# Side-chain changes in a minibinder against a betaproteobacterial addiction module component

The target was an addiction module component from Betaproteobacteria.

Target sequence: MNITYPIPLDALVAEMVTLLDERQREEFEERAGIIEYDAKIPRAHAECLALLNVLYRQPEIFTAIK

Starting binder sequence: SKIRKIIKKDRKKIKKIKRVVRRDFPEDKILQLLVKFLEYVLEVAEELSPGKEELVLEVLKDLEKFIKQVRKLIKRKKAKLQ

Modelled complex:
Amino acid sequence: MNITYPIPLDALVAEMVTLLDERQREEFEERAGIIEYDAKIPRAHAECLALLNVLYRQPEIFTAIK
Amino acid sequence: SKIRKIIKKDRKKIKKIKRVVRRDFPEDKILQLLVKFLEYVLEVAEELSPGKEELVLEVLKDLEKFIKQVRKLIKRKKAKLQ
């Protein structure tokens, strides 16, 4: 794995992102940055909302994760 | 307020899901994480609601759709047990 991601600030979010594949994890990081800058909210909140966005848009994700 | 009413409604729906998961899937770590995450999203929405009302309304729309998806997942898992 050539890319290392920062650890999300909230422990629950940090645990849940380990369930994402590489594409989903990259999307999570991109959306967290967009939300943080656009909404001007704390990074931890932006990460929570980014995770919701990734999970909501891919409803079968949890059946694929096992 | 409108946001507070939506949050109250969604909290009741999440409480129902939490009870079902505890009763029917006590060893399913993923469902337990999903319940905790649903609760956390509401906490964030409540903290942001003063001053970020438009964002919070959009978040709550997404949350309600995600709640429906979690209910579908639980229904599928119950059917598999039978």

All structures and binding changes described here were predicted by computation, not measured in the laboratory.

## 1. L33K, K36P, F66Y and L73Q

Binding with L33K, K36P, F66Y and L73Q was predicted to hold at the level of the starting design, which remained the baseline. Binder Lys33 formed a salt bridge with target Glu15, and Pro36 still touched target Leu12. On the binder's third helix, Tyr66 exchanged target Phe62 for Pro59, while Gln73 settled against target Thr63. Gains may have offset costs, since proline usually strains a helix.

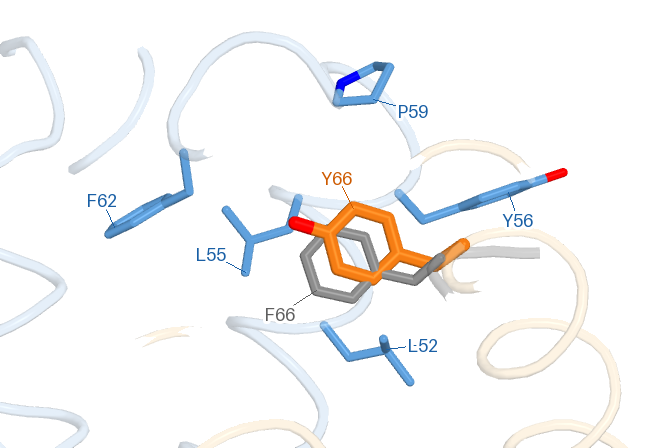
F66Y beside target Leu52, Leu55, Tyr56, Pro59 and Phe62, with the old side chain gray, the new one orange and target residues blue. These views use one predicted model apiece and draw its polar contacts as dashes; a bond that most other predictions lack is treated as absent in the text.

## 2. K36R

Modeling suggested that, upon the K36R change, the binder retained its affinity for the target. At this second-helix position, arginine lay against target Leu12 just as lysine had. Both offer a long aliphatic stem, which was probably all this contact used.

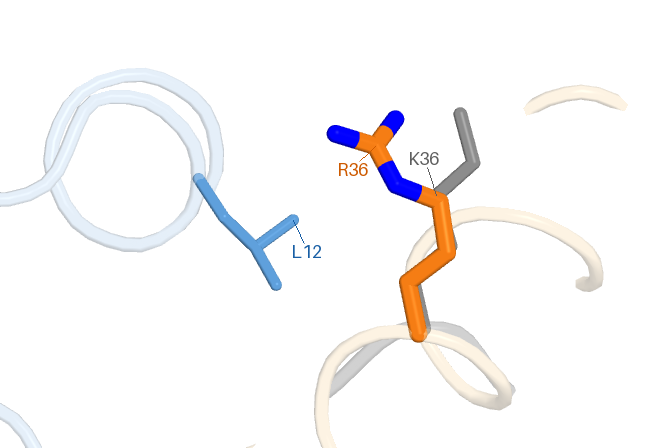
K36R beside target Leu12.

## 3. K52H

The K52H mutant showed essentially unchanged predicted binding. In the loop between the binder's second and third helices, histidine preserved the lysine's hydrogen bond to the backbone of target Ala39 and its contact with target Ile41. Either hydrogen-bond donor apparently sufficed.

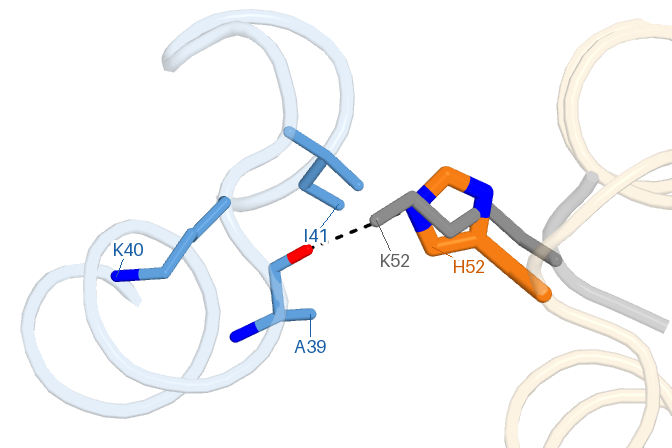
K52H with target Ala39, Lys40 and Ile41.

## 4. L33H, Y40N, V59Y and Q69K

In terms of predicted binding, the combination of L33H, Y40N, V59Y and Q69K was a large step backward from the baseline. Binder Tyr40 had covered target Asp10, Val13 and Cys48, which the shorter asparagine only grazed. Lys69 lacked the glutamine's hydrogen bond to the target Tyr56 backbone and its contact with Pro59. These losses plausibly outweighed a new hydrogen bond from His33 to target Glu15 and the wider reach of Tyr59, although no change was isolated.

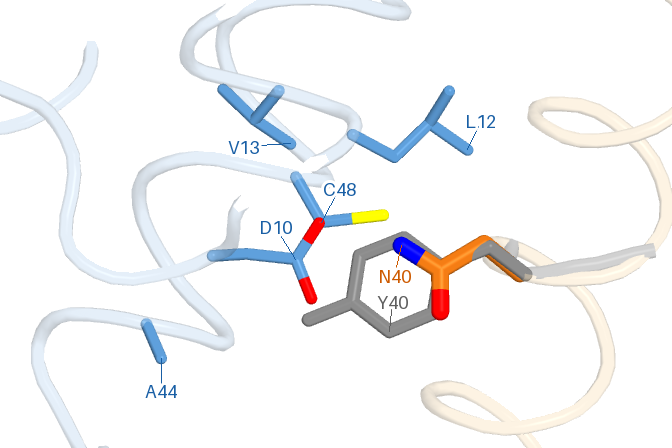
Y40N with target Asp10, Leu12, Val13, Ala44 and Cys48.

## 5. L55Y, V59I, D62N and K65I

With L55Y, V59I, D62N and K65I, all on the third helix, predicted binding held steady. Binder Asn62 gained hydrogen bonds to target Asn53 and Tyr56, whereas Ile65 gave up the lysine's bond to that tyrosine. Tyr55 shifted from target Ile41 to Ala39 and, like Ile59, stayed on target Leu49. The exchanges seemed to balance.

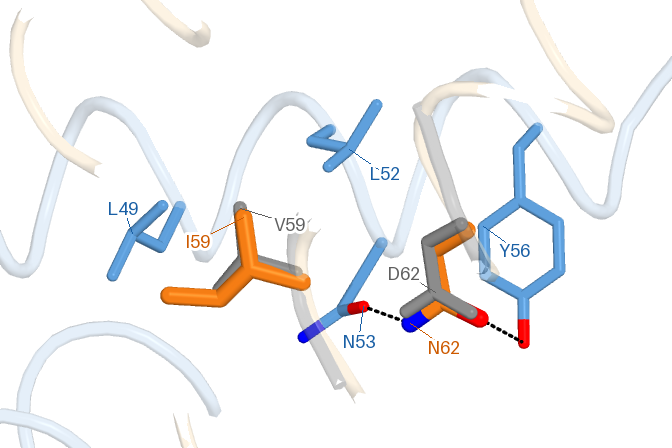
D62N and V59I with target Leu49, Leu52, Asn53 and Tyr56.

## 6. L55V

Adding L55V to the binder was expected to make little difference to binding. The shorter valine still met target Ile41 but no longer reached Leu49, which binder Val44 now touched instead. This may explain why the lost bulk was tolerated.

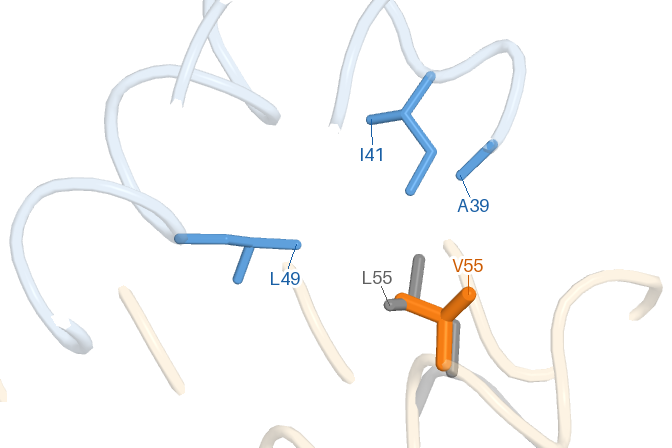
L55V with target Ala39, Ile41 and Leu49.

## 7. I30V

Binding with I30V was predicted to stay about the same. Early in the binder's second helix, isoleucine had rested on target Phe62, whereas valine met target Leu19 and Ile65. One small hydrophobic contact apparently substituted for another.

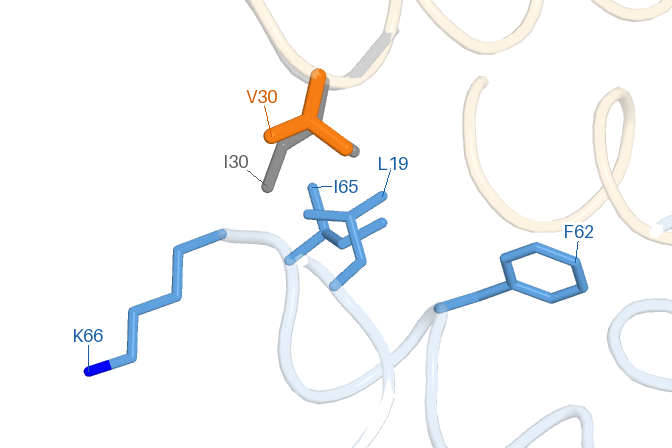
I30V among target Leu19, Phe62, Ile65 and Lys66.

## 8. V59F

Modeling suggested that the binder kept much the same affinity upon the V59F change. Valine had touched only target Leu49, and the ring extended to target Ile35 and Leu52. There was evidently room for an aromatic group, but the contacts did not explain why filling it brought no gain.

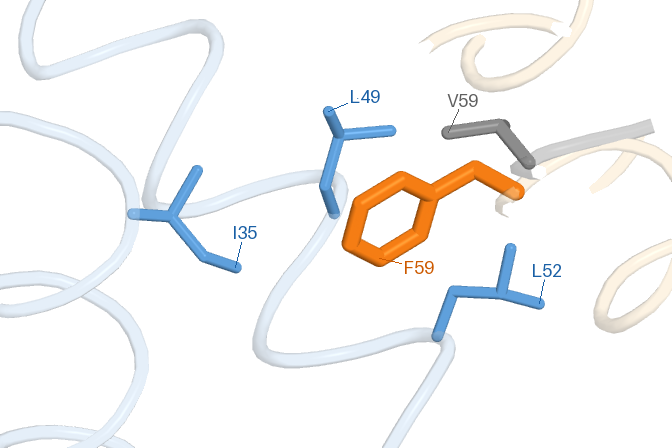
V59F with target Ile35, Leu49 and Leu52.

## 9. F37W, L48F, K52L and R76E

The mutant carrying F37W, L48F, K52L and R76E showed greatly reduced predicted binding. Binder Leu52, with no side-chain donor, lost the hydrogen bond to the target Ala39 backbone, and binder Glu47 let go of target His45. Trp37 and Phe48 kept their predecessors' partners, though their bulk may have disturbed the fit. Glu76 made no stable contact where arginine had made only a marginal one. The loss could not be assigned to one change.

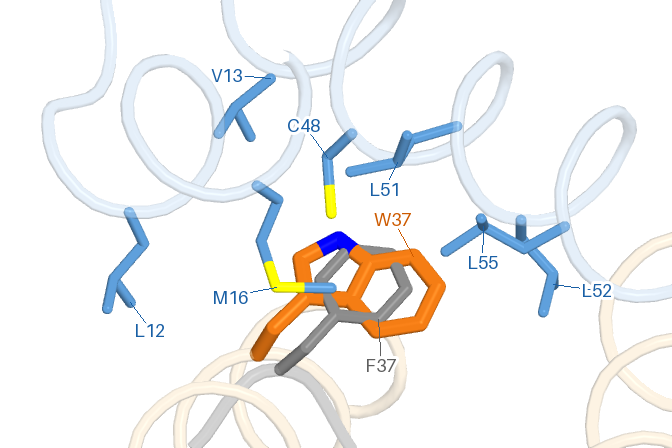
F37W among target Leu12, Val13, Met16, Cys48, Leu51, Leu52 and Leu55.

## 10. D62Q

In terms of predicted binding, D62Q was an improvement, and this mutant became the baseline. Binder Gln62 lay against target Leu52 and Tyr56, as the aspartate had, so new partners did not account for the gain. A neutral, longer side chain may sit more comfortably on this largely nonpolar surface, and glutamine also favors helices. Neutral asparagine had brought no net gain in mutant 5, although other changes accompanied it.

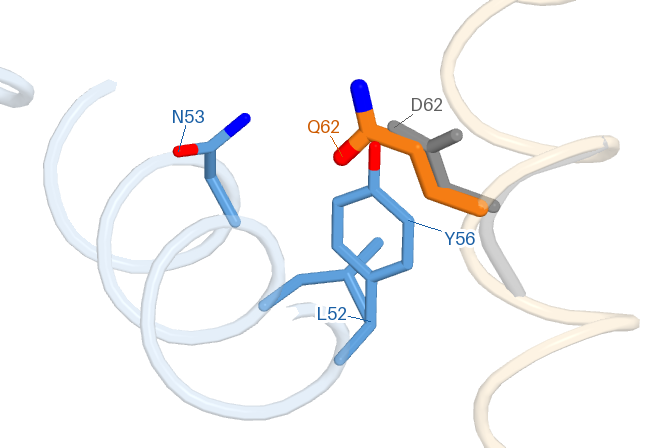
D62Q with target Leu52, Asn53 and Tyr56.

## 11. L33Q, V41Q, E47N and L48R

With L33Q, V41Q, E47N and L48R, predicted binding weakened sharply. The binder could not be placed reliably, so the new contacts were unknown. In the baseline, binder Val41 had rested on target Cys48 and Leu52, Leu48 on target Ile41 and His45, Leu33 on target Glu15, and Glu47 on target His45. Making so much of the second helix's hydrophobic face polar probably undermined its packing.

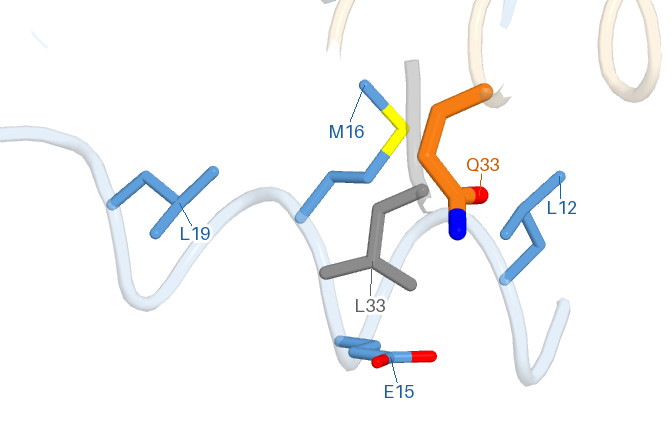
L33Q with target Leu12, Glu15, Met16 and Leu19.

## 12. Y40H

Introducing Y40H was expected to leave binding much as it was. Binder His40 kept the hydrogen bond that tyrosine made to target Asp10 in this baseline, stayed on target Cys48, and traded Val13 for Leu12. Unlike asparagine in mutant 4, the smaller ring apparently still reached far enough.

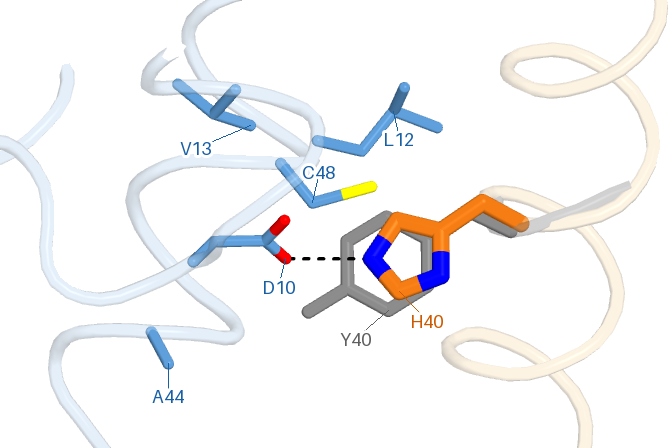
Y40H with target Asp10, Leu12, Val13, Ala44 and Cys48.

## 13. Y40R, V44I, K65F and K75R

Binding with Y40R, V44I, K65F and K75R was predicted to hold. Binder Arg40 formed a salt bridge with target Asp10 and touched Leu12, but abandoned Val13 and Cys48. Ile44 kept the valine's partners, Phe65 reached beyond target Tyr56 to Pro59, and Arg75 stayed off the interface. Lost packing may have canceled any gains, and the baseline was kept.

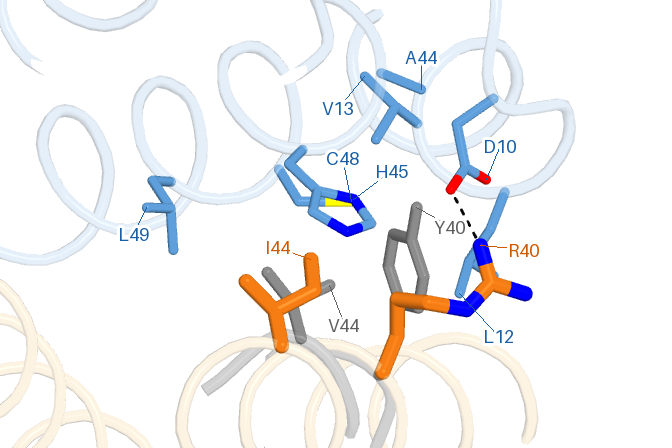
Y40R and V44I with target Asp10, Leu12, Val13, Ala44, His45, Cys48 and Leu49.

## 14. L38A, V44I, E47K and K65F

Modeling suggested that, upon L38A, V44I, E47K and K65F, the binder gained affinity, and all four changes entered the baseline. Binder Ile44 brought more hydrophobic bulk to target His45, Cys48 and Leu49, while Phe65 spanned target Tyr56 and Pro59. Lys47 touched target His45 less than glutamate had, and position 38 remained off the interface.

V44I and K65F had also appeared in mutant 13 without net benefit. Their value may have been masked there by the replacement of Tyr40, or L38A and E47K may have helped indirectly.

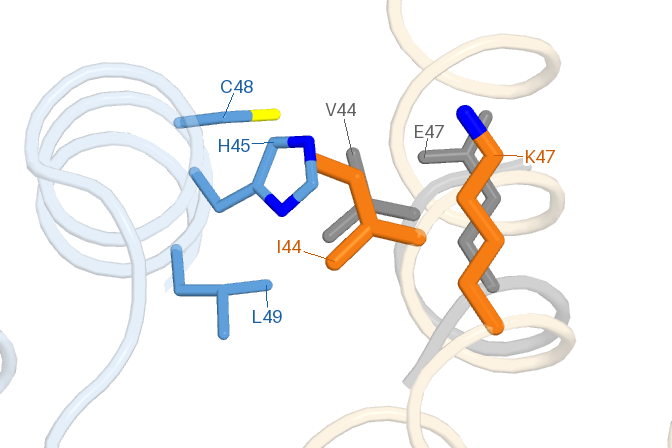
V44I and E47K with target His45, Cys48 and Leu49.

## 15. L48I, Q62L, R76I and K77Y

The mutant with L48I, Q62L, R76I and K77Y showed reduced predicted binding. In the baseline, binder Arg76 had hydrogen-bonded to the backbone of target Thr63 and Ile65, and Lys77 to that of target Lys66. Both replacements lost these bonds, a plausible cause of the decline. Leu62 added a contact with target Asn53, and position 48 remained marginal, but neither change was tested alone.

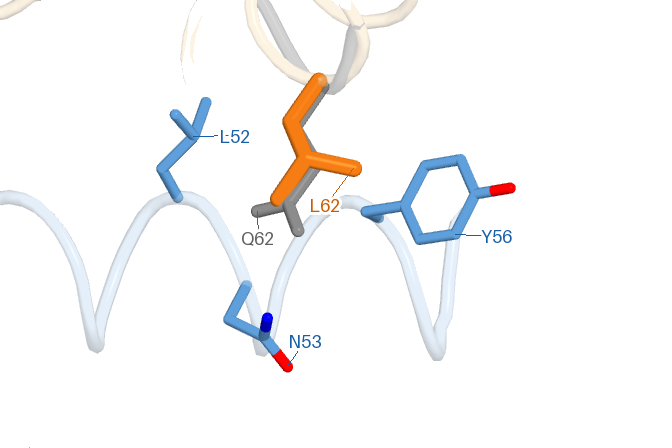
Q62L with target Leu52, Asn53 and Tyr56.

## 16. L34F

In terms of predicted binding, L34F was neither a gain nor a loss. On the binder's second helix, leucine had touched target Met16, and phenylalanine also reached Leu19, Phe62 and Ile65. As with V59F, broader hydrophobic contact went unrewarded, for no evident reason.

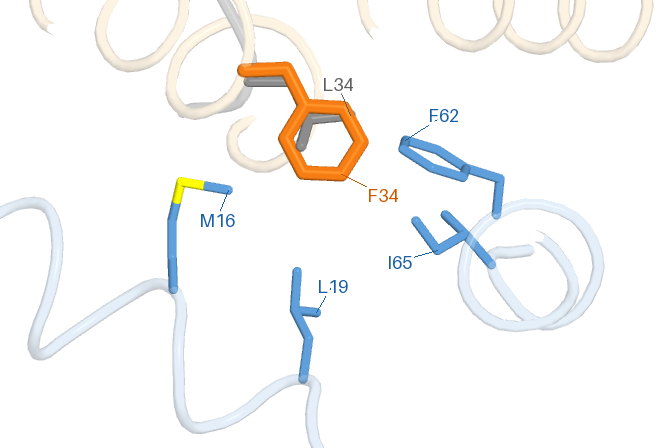
L34F among target Met16, Leu19, Phe62 and Ile65.

## 17. R4M, V20T, K36R and F37Y

With R4M, V20T, K36R and F37Y, predicted binding stayed level. Binder positions 4 and 20 lay on the first helix, clear of the target, and Arg36 again rested on target Leu12. Tyr37 kept the phenylalanine's packing and added hydrogen bonds to the backbone of target Cys48 and Leu52. These may only have repaid the cost of burying a hydroxyl group.

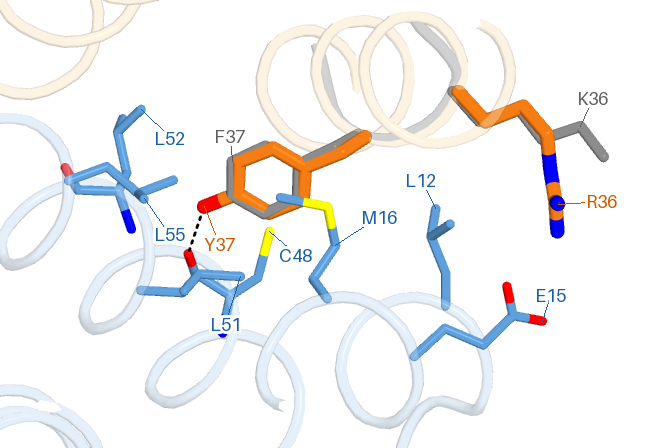
F37Y and K36R with target Leu12, Glu15, Met16, Cys48, Leu51, Leu52 and Leu55.

## 18. F66L

Adding F66L to the binder was expected to make binding no different. Leucine stayed on target Leu52 and Phe62 but lost target Leu55, which binder Phe37 picked up. Hydrophobicity seemed to matter more here than aromaticity.

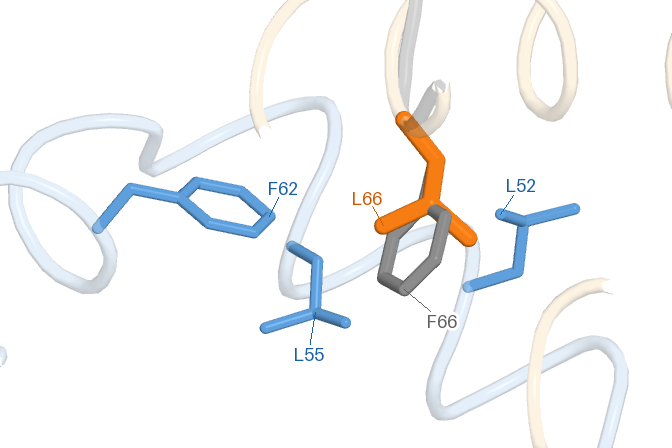
F66L with target Leu52, Leu55 and Phe62.

## The final design and the target's preferences

The best design was mutant 14, which carried L38A, V44I, E47K, D62Q and K65F. It was predicted to bind far better than the starting design, through a confidently modeled interface.

Final binder sequence: SKIRKIIKKDRKKIKKIKRVVRRDFPEDKILQLLVKFAEYVLEIAEKLSPGKEELVLEVLKQLEFFIKQVRKLIKRKKAKLQ

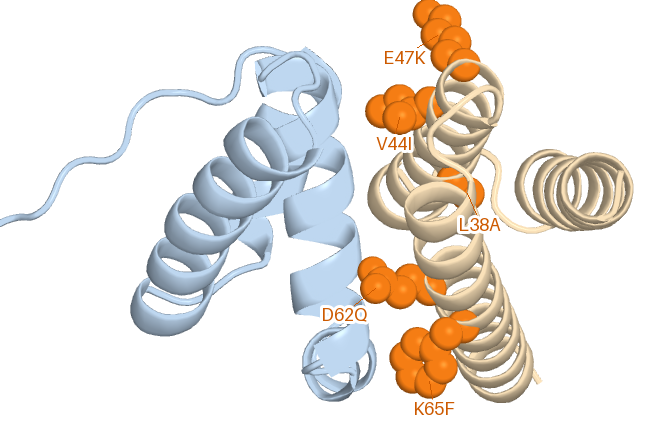
The final complex, with the target pale blue, the binder pale orange and side chains that differ from the start as orange spheres.

The predictions favored a hydrophobic face, built from the binder's second and third helices, covering target Met16, Cys48, Leu49, Leu51, Leu52 and Tyr56. Binder position 37 suited phenylalanine or tyrosine, positions 41 and 44 aliphatic residues, and position 66 phenylalanine or leucine. Glutamine was preferred to aspartate at binder position 62, the only gain traced to a single change. Ile44 and Phe65 helped, if at all, as part of a group.

Around this face, the models favored a binder side chain at position 40 long enough to reach target Asp10, and hydrogen-bond donors at 52, 76 and 77 for the target's loop backbone. Binder positions 30, 34, 36, 55 and 59 tolerated substitution without predicted benefit.

The patterns to avoid, all inferred from combined changes, were polar residues along the second helix's hydrophobic face, a short side chain at binder position 40, and loss of the donors that gripped the target backbone. Simply adding contacts did not reliably improve predicted binding.